# A nanobody against a Polynucleobacter winged helix-turn-helix protein

The target is a winged helix-turn-helix domain-containing protein from an unclassified Polynucleobacter.

Target sequence: MMQYLSVFEALGNQTRLNAFNFIYRSGQNGARPKDIIEQYGLDSGTLDFHLKKLMAVNLITLRKGGTKGRYFPNQDLPKGLNQLFAEELLPH

Starting nanobody, numbered sequentially along its chain: EVQLVESGGGLVQAGESLRLSCAASGSTLSAFIAGWYRQPPGKQREGVAAIFPGGYTEYAESVKGRFAISKANAKNTVYLQMNSLRPEDTAVYYCKVLNPNGDYWGQGTQVTVSS

Structure prediction before any mutation:
């Protein structure tokens, strides 16, 4: 019942917003933590903290293949959210 | 750049209503998540209501049935209608909007509800 407010809170941090954007744009290929770290100059502990918060509100999922996993956008994102992120790079 | 200007706060008595407004400039609110937070005296800021693209809304449990968030895209403004106000609703109310580039906050408007 607090899903929209929890998502609003979770994305209200620049690091988490950047990480979610990266993962969203990676789509079905998924995003490695290494690539997010390199893109934004983060340390692994900081990124891990933020990724856990995104998982806690069901925005991303972790799928492991071998020793490291990849993060994917949740297939069942809150309604309205795709409208926001799908248009981010191609303004009308 | 996105700028938010809140208005509509003030002093009212318990049971009365207020309508807060948050006028945005520099971008179109239809492309944003928008919402209201409040900070009661001596307490941490808490989420009150949010509206997502497409008109989907959610409210904190403490305000459900009394508060209504809406937006008027033609006026690029987000509203919070606050009915049946209680002293515990006393707080500074902040408008916040969020897009993929960041989140943006208003300056806050004081709402004081006397018993």
């Amino acid at each position: 019942m607090m899903q929209y407010l929890s998502v609003f809170e979770a994305l209200g941090n620049q690091t988490r917003l950047n990480a979610f954007n990266f993962i969203y744009r990676s789509g079905q290929n998924g995003a490695r933590p290494k690539d997010i770290i390199e893109q934004y100059g983060l340390d692994s502990g900081t990124l891990d903290f933020h990724l856990k918060k995104l998982m806690a509100v069901n925005l991303i999922t972790l799928r492991k293949g071998g020793t490291k996993g990849r993060y994917f956008p949740n297939q069942d994102l809150p309604k309205g959210l795709n409208q926001l992120f799908a248009e981010e790079l191609l303004p009308h | 750049e996105v700028q938010l200007v809140e208005s509509g706060g003030g002093l009212v008595q318990a049971g009365e209503s207020l309508r807060l407004s948050c006028a945005a400039s520099g971008s179109t609110l239809s492309a944003f998540i928008a919402g209201w937070y409040r900070q009661p005296p001596g307490k941490q800021r808490e989420g009150v209501a949010a509206i997502f693209p497409g008109g989907y809304t959610e409210y904190a449990e403490s305000v459900k049935g009394r508060f209504a968030i809406s937006k008027a895209n033609a006026k690029n403004t987000v509203y919070l209608q606050m009915n049946s106000l209680r002293p515990e609703d006393t707080a500074v109310y902040y408008c916040k909007v969020l897009n993929p580039n960041g989140d943006y906050w208003g300056q806050g408007t004081q709402v004081t509800v006397s018993s």

All structures and binding outcomes here are computed predictions, and none has been tested experimentally.

## The binder's loops around target Phe8 and Leu84

Q: The first round mutates binder Ile33 to Val and Leu98 to Asn. Both original residues rest on target Phe8, with Ile33 also touching target Leu84 and Leu98 touching target Leu11. Is predicted binding diminished?

A: Yes, greatly, and the model cannot place the variant reliably. One mutation shortens a hydrophobic side chain and the other makes one polar, so either could undermine the packing around Phe8. The starting design remains the parent, the best design so far.

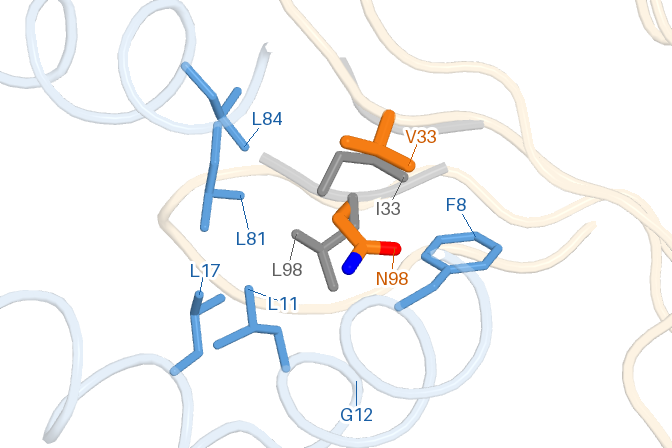
Leu98 to Asn and Ile33 to Val, laid onto the parent's pose near target Phe8, Leu11 and Leu84, with old side chains gray, new ones orange and target residues blue. Throughout, dashed lines are the polar contacts of just the one model drawn; the description keeps to bonds found in a majority of the models.

Q: Binder Phe32 grazes target Leu84, while Pro53 lies against target Gly80 and Gln83. Claim: mutating Phe32 to Met and Pro53 to Tyr gives a better predicted binder. Agree or disagree?

A: Disagree; it is predicted to bind far worse and is dropped. With no dependable pose, the cause is uncertain. Tyrosine may crowd the target's helix, or Phe32 may be needed to support CDR1.

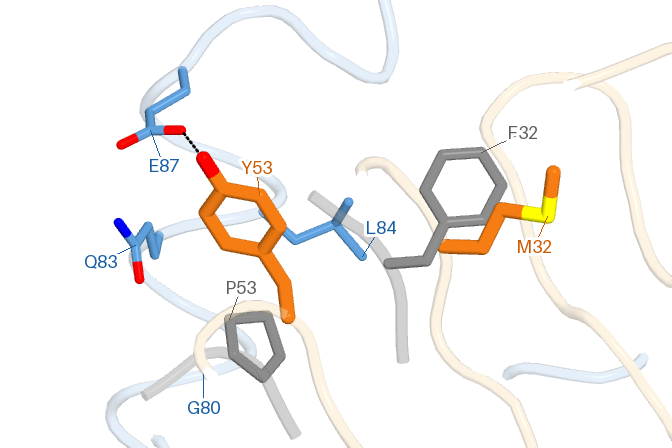
Pro53 to Tyr and Phe32 to Met near target Gly80, Gln83 and Leu84.

## CDR2 and its neighbouring loops

Q: Binder Glu58 touches target Met2 through Leu5 and hydrogen-bonds to their backbone. Does Glu58 to Asp weaken modelled binding?

A: No, it strengthens it in the model, and this variant becomes the parent. Asp58 keeps only the bonds and packing with target Tyr4 and Leu5. Binder Gly47 gains a backbone hydrogen bond to target Glu9, and binder Tyr37 now packs against that glutamate instead of bonding to it. Binder Phe52 reaches target Phe8, while binder Pro53 leaves target Gln83.

A carboxylate suits the exposed backbone NH groups at the start of a helix, and the shorter one probably lets the nanobody sit closer.

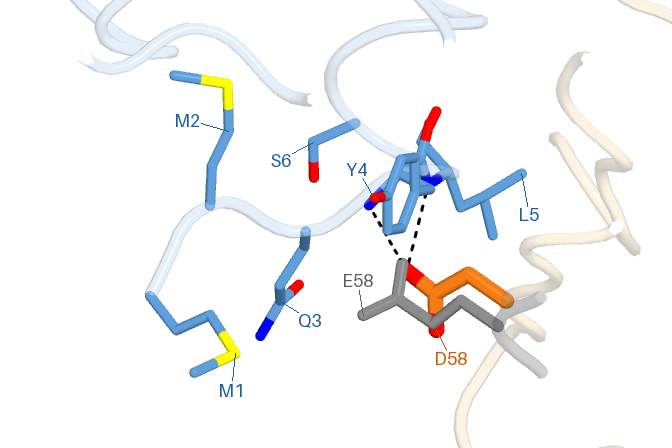
Glu58 to Asp beside target Met2, Gln3, Tyr4 and Leu5.

Q: Binder Gly54 has no lasting target contact, and Asn99 only brushes target Leu17 and Leu84. If you tried Gly54 to Asp with Asn99 to Ser, what prediction would you anticipate?

A: A decline in predicted binding, so the parent stays. Asp54 meets target Gly80, and Ser99 remains peripheral. However, binder Phe52 loses target Phe8, and binder Lys96 loses its packing and hydrogen bond with target Gly12. The harm may therefore be indirect, through a shift in the loops.

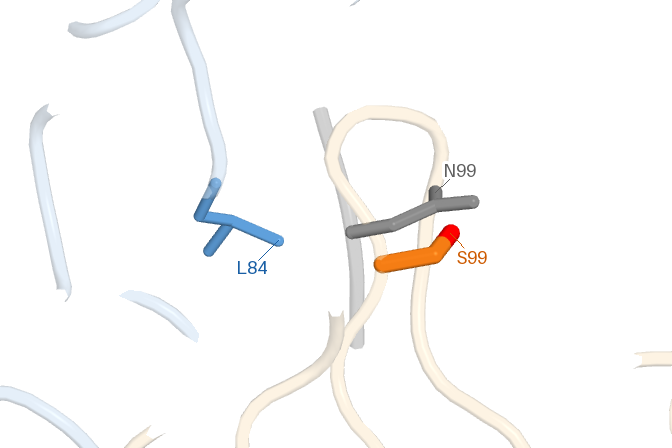
Asn99 to Ser near target Leu84.

Q: Binder Pro53 now packs only on target Gly80, and Thr57 skims target Tyr4. Do Pro53 to Gln and Thr57 to Trp reduce predicted affinity?

A: No, predicted affinity seems steady, and neither is kept. Gln53 packs against target Leu84 and bonds to its backbone, perhaps compensating for the lost proline contact. Trp57 hardly reaches Tyr4 despite its size.

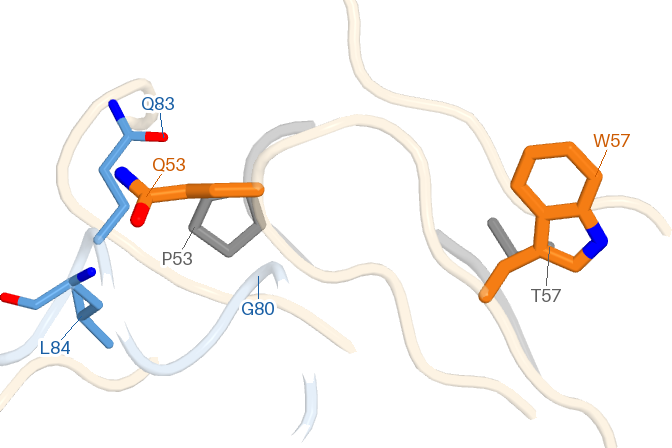
Pro53 to Gln and Thr57 to Trp, with target Gly80, Gln83 and Leu84.

Q: This round mutates binder Gly54 to Asp alone, at a position with no stable target contact. Is predicted binding diminished?

A: No, it is about level in the prediction, and the parent stays. Asp54 packs on target Gly80 and bonds to its backbone, but binder Phe52 again loses target Phe8, which may cancel the gain. The earlier decline thus points to Ser99, alone or combined with Asp54.

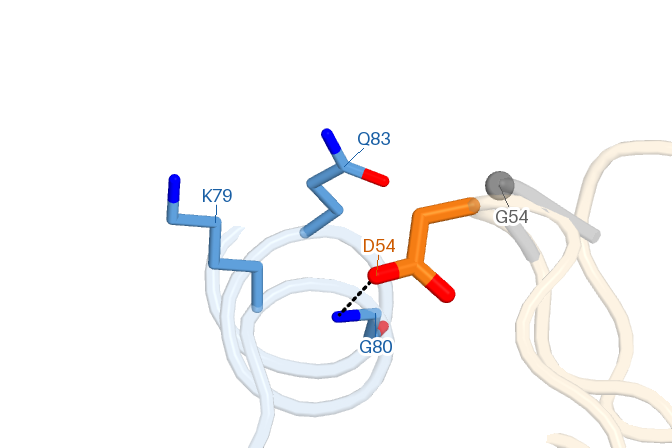
Gly54 to Asp beside target Lys79, Gly80 and Gln83.

## The hydrophobic centre and its rim

Q: Binder Leu98 sits on target Phe8 and Leu11. Claim: the Leu98 to Phe variant is a better predicted binder than the parent. Agree or disagree?

A: Disagree; it is predicted to be about equal and is not adopted. The ring keeps both contacts and extends to target Gly12 and Leu17, while the backbone of binder Asp103 bonds to target Gln14. There seems to be room for a larger hydrophobic residue, although leucine already does the job.

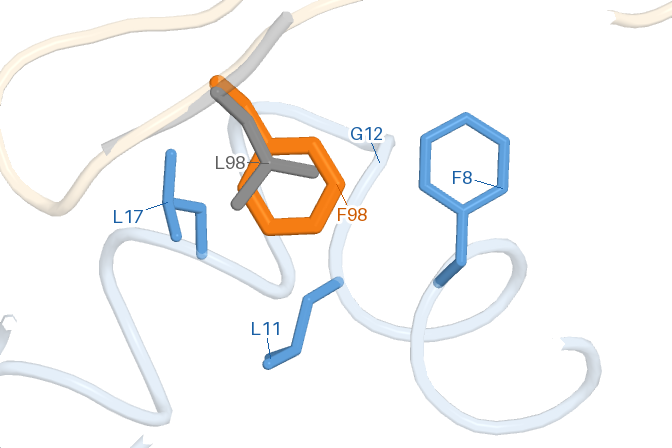
Leu98 to Phe among target Phe8, Leu11, Gly12 and Leu17.

Q: Binder Phe52 packs against target Tyr4, Val7 and Phe8, and Asp103 lightly touches target Gly12, Asn13, Gln14 and Leu17. Do Phe52 to Trp and Asp103 to His weaken modelled binding?

A: No, modelled binding looks unaffected, so the parent stays. Trp52 keeps Tyr4 and Val7, bonds to Tyr4's backbone, and trades Phe8 for target Pro78 and Leu81. His103 bonds to Gly12's backbone and packs on Gln14. Binder Pro53 shifts from target Gly80 to Leu84. The larger aromatic apparently rearranges the packing without a net benefit.

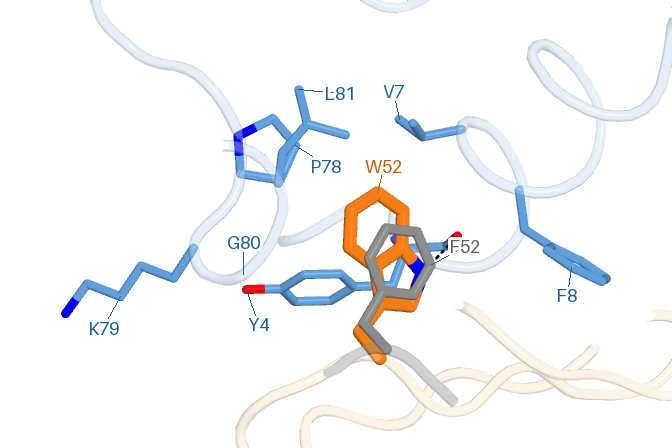
Phe52 to Trp among target Tyr4, Val7, Phe8, Pro78 and Leu81.

Q: Suppose you mutated binder Gly54 to Asn and Leu98 to Phe, where the glycine has no steady partner and the leucine covers target Phe8 and Leu11. What would you expect?

A: Predicted binding declines, and the pair is discarded. Phe98 makes the same contacts as before. Asn54 bonds to the backbone of target Lys79 and packs on target Gly80, but binder Pro53 loses Gly80 and binder Phe52 loses Phe8. Since Phe98 alone was neutral, Asn54 or the combination probably unsettles CDR2.

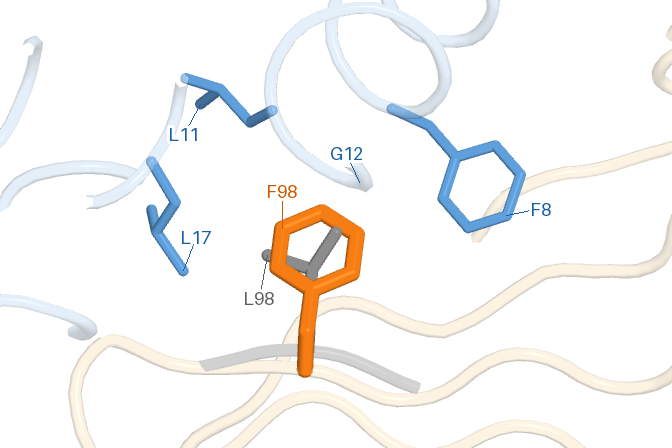
Leu98 to Phe with target Phe8, Leu11, Gly12 and Leu17.

Q: Binder Gly35 makes only glancing contact with target Phe8. Does Gly35 to Arg reduce predicted affinity?

A: Yes, predicted affinity falls sharply, and the mutation is rejected. No credible pose emerges. Glycine probably leaves room for the target's ring, and a long, charged side chain would intrude on that hydrophobic space.

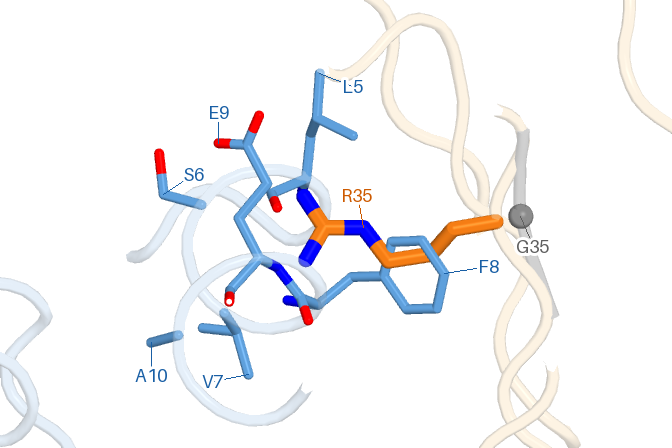
Gly35 to Arg, laid onto the parent's pose near target Leu5, Phe8 and Glu9.

Q: Binder Tyr56 leans on target Tyr4, and Asn99 is just within reach of target Leu17 and Leu84. Is predicted binding diminished by Tyr56 to Ser with Asn99 to Asp?

A: Yes, it is predicted to be weaker, and the parent stays. Ser56 still touches Tyr4, Asp99 remains marginal, and binder Phe32 gains Leu84. As in the Ser99 variant, binder Phe52 loses target Phe8 and binder Lys96 loses target Gly12. The repetition hints that Asn99 shapes CDR3, although Ser56 may share the blame.

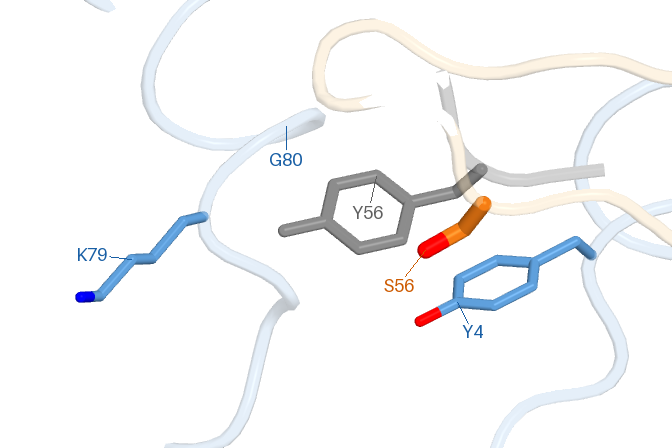
Tyr56 to Ser near target Tyr4, Lys79 and Gly80.

Q: Binder Phe52 covers target Tyr4, Val7 and Phe8, while Asn99 grazes target Leu17 and Leu84. Claim: Phe52 to Asn with Asn99 to Phe improves predicted binding. Agree or disagree?

A: Disagree; the variant is predicted to bind far worse and is dropped. Asn52 keeps Tyr4 and bonds to the backbone of target Lys79, but gives up Val7 and Phe8. Phe99 scarcely touches Leu17. Binder Ile33 slides from target Leu84 to Leu81, and binder Lys96 loses its bond to target Gly12.

New contacts from binder Phe32 to target Leu89 and binder Tyr37 to target Phe8's backbone do not compensate. Removing an aromatic from a hydrophobic patch is a plausible cause, though the two mutations cannot be separated.

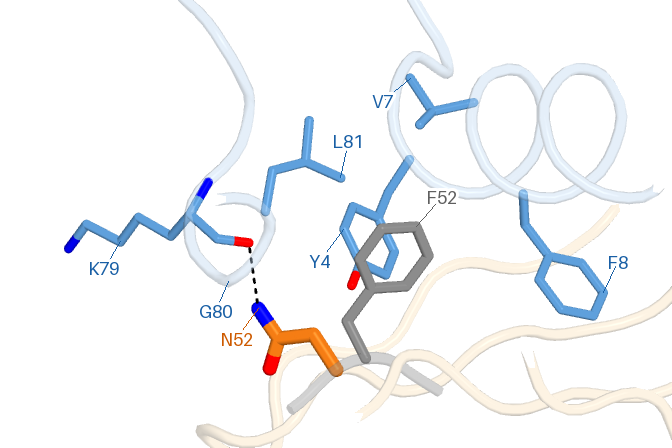
Phe52 to Asn among target Tyr4, Val7, Phe8 and Lys79.

Q: Binder Ala31 just reaches target Leu84, and Tyr56 rests on target Tyr4. Do Ala31 to Asn and Tyr56 to Val weaken modelled binding?

A: No, modelled binding strengthens, and both mutations join the parent. Asn31 hydrogen-bonds to target Glu87, and Val56 preserves the Tyr4 contact with less bulk. An amide suits an acidic neighbour, and valine suits an aromatic one, so either or both could explain the gain.

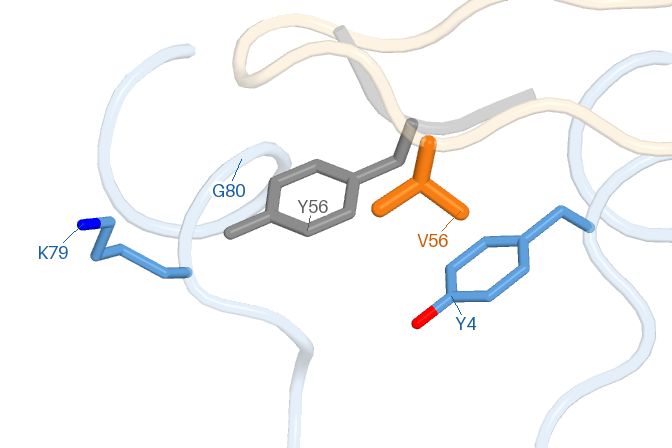
Tyr56 to Val near target Tyr4, Lys79 and Gly80.

## CDR3 and the edge beside target Gly80

Q: Binder Asn101 lies loosely against target Gln14 and Leu17. If you tried Asn101 to Thr, what prediction would you anticipate?

A: Essentially no change in predicted binding, and the parent stays. Thr101 bonds to Gln14 through its own backbone, which suggests the side chain matters little.

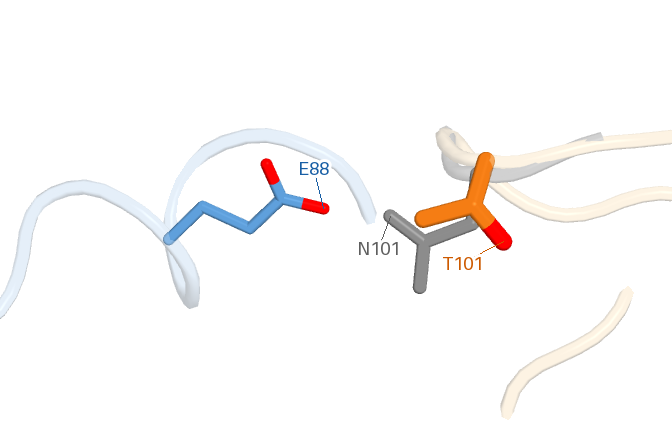
Asn101 to Thr, with target Glu88.

Q: Binder Leu98 is still packed against target Phe8 and Leu11. Does Leu98 to Gly reduce predicted affinity?

A: Yes, predicted affinity drops steeply, and leucine is retained. Gly98 loses both contacts and only brushes target Leu84. Binder Lys96 loses its bond to target Gly12, although binder Asp103 gains contacts with target Gly12 and Gln14. Together with the Phe98 and Asn98 variants, this suggests the position needs hydrophobic bulk.

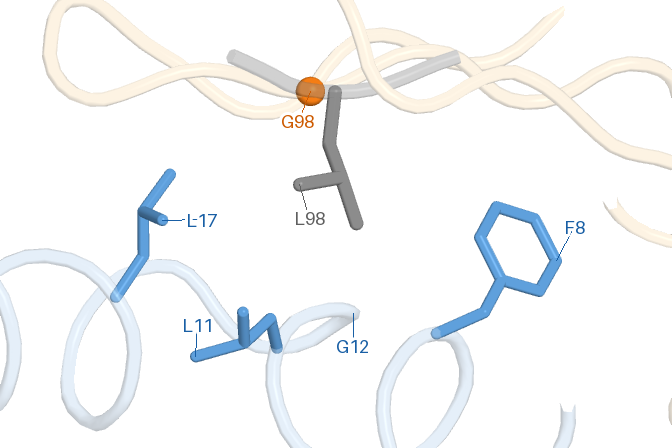
Leu98 to Gly near target Phe8, Leu11, Gly12 and Leu17.

Q: Binder Gly54 lacks a steady contact, and Asp103 skims target Gly12, Asn13, Gln14 and Leu17. Is predicted binding diminished by Gly54 to Asp with Asp103 to Asn?

A: No, it is predicted to be enhanced, and this variant becomes the parent. Asp54 packs on target Gly80 and bonds to its backbone. Asn103 bonds to the backbone of target Leu11, packs on Gly12, and bonds through its own backbone to Gln14.

Unlike aspartate, asparagine can donate a hydrogen bond to the exposed carbonyls at a helix's end. Asp54 alone was neutral in an earlier parent, which points toward Asn103, but that mutation is never tested alone.

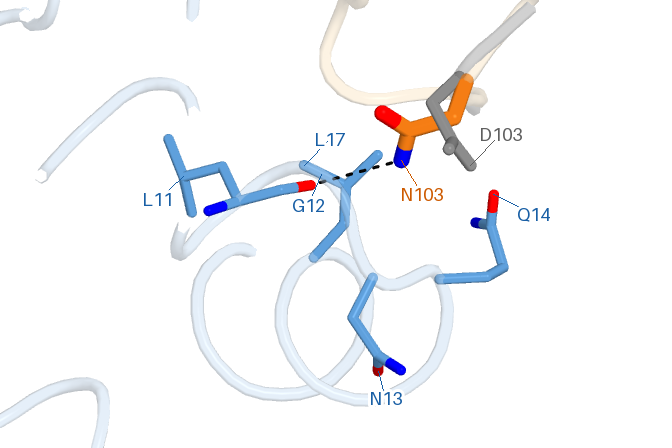
Asp103 to Asn beside target Leu11, Gly12 and Gln14.

Q: Binder Asp54 bonds to and packs on target Gly80, while Gly102 grazes target Gln14 and Leu17. Claim: Asp54 to Glu with Gly102 to Ala gives a better predicted binder. Agree or disagree?

A: Disagree; it is about equal in the prediction, so the parent stays. Glu54 keeps the packing but loses the bond, and Ala102 remains peripheral. New backbone bonds from binder Pro100 to target Asn21 and binder Asn101 to target Gln14 may offset the loss.

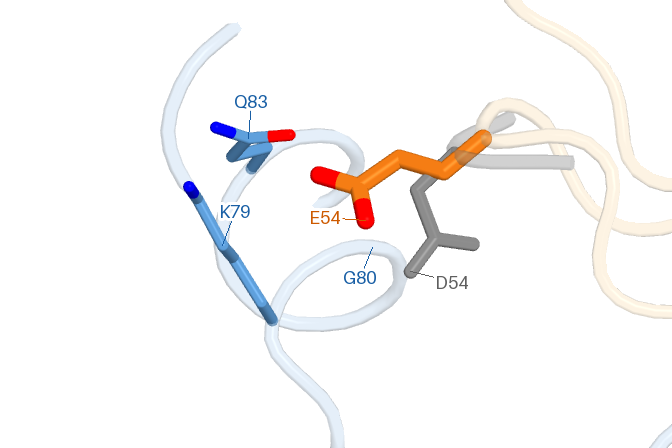
Asp54 to Glu beside target Lys79, Gly80 and Gln83.

Q: Binder Pro100 nestles against target Leu84, Phe85 and Glu88, and Gly102 barely reaches target Gln14 and Leu17. Do Pro100 to His and Gly102 to Lys weaken modelled binding?

A: No, modelled binding looks unchanged, and neither is kept. His100 loses Leu84, keeps the other two contacts and hydrogen-bonds to Glu88, plausibly an even trade. Lys102 adds no firm contact, while the backbone of binder Asn101 bonds to Gln14.

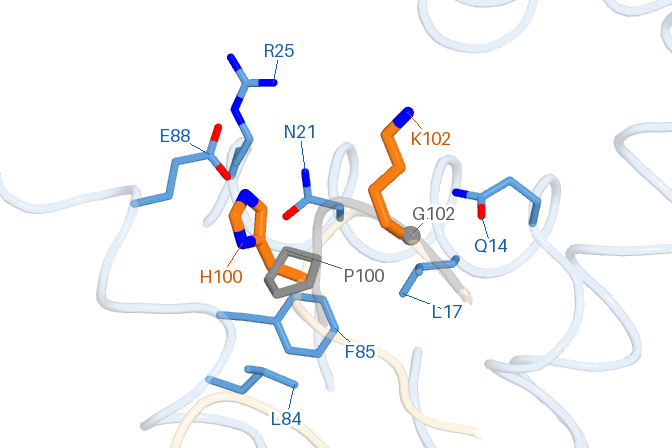
Pro100 to His and Gly102 to Lys near target Gln14, Leu17, Leu84, Phe85 and Glu88.

## What this target wants from a binder

The best design carries Ala31 to Asn, Gly54 to Asp, Tyr56 to Val, Glu58 to Asp and Asp103 to Asn. It is predicted to bind far better than the starting nanobody, with a confidently modelled interface.

Final sequence: EVQLVESGGGLVQAGESLRLSCAASGSTLSNFIAGWYRQPPGKQREGVAAIFPDGVTDYAESVKGRFAISKANAKNTVYLQMNSLRPEDTAVYYCKVLNPNGNYWGQGTQVTVSS

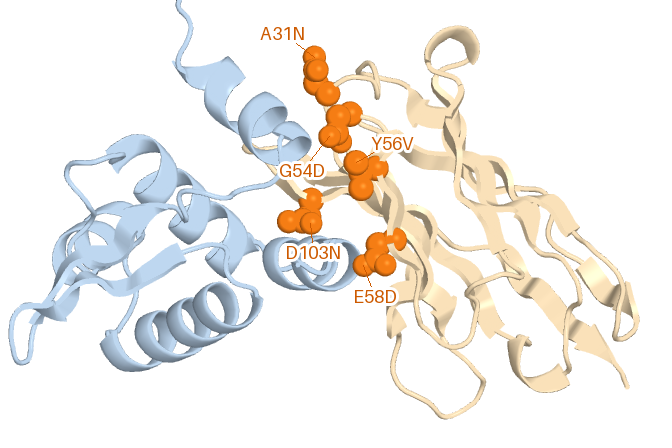
The final complex, with the target pale blue, the binder pale orange and side chains that differ from the start as orange spheres.

The predictions favor a hydrophobic enclosure for target Phe8, built from binder Ile33, Tyr37, Ala50, Leu98 and the aliphatic stem of Lys96, with Gly35 leaving room. Binder position 98 accepts leucine or phenylalanine. Position 52 appears to want an aromatic against target Tyr4 and Val7, while valine suffices at 56. Binder Pro100 covers target Leu84 and Phe85.

Around this centre, the models favor short polar side chains that meet the target's backbone. The clearest case is binder Asp58 at target Tyr4 and Leu5. Binder Asn103 at target Leu11 and Asp54 at target Gly80 are supported as a pair, and binder Lys96 bonds to target Gly12. Binder Asn31's bond to target Glu87 is less certain, since it is not seen in the final model.

The predictions argue against arginine at binder position 35 and against small or polar residues at 98 and probably 52. Replacing binder Asn99 also looks risky, as every variant that did so fared worse, though always alongside another mutation. Extra bulk at binder positions 57 and 102 brings no evident benefit, and a new hydrogen bond does not by itself improve predicted binding.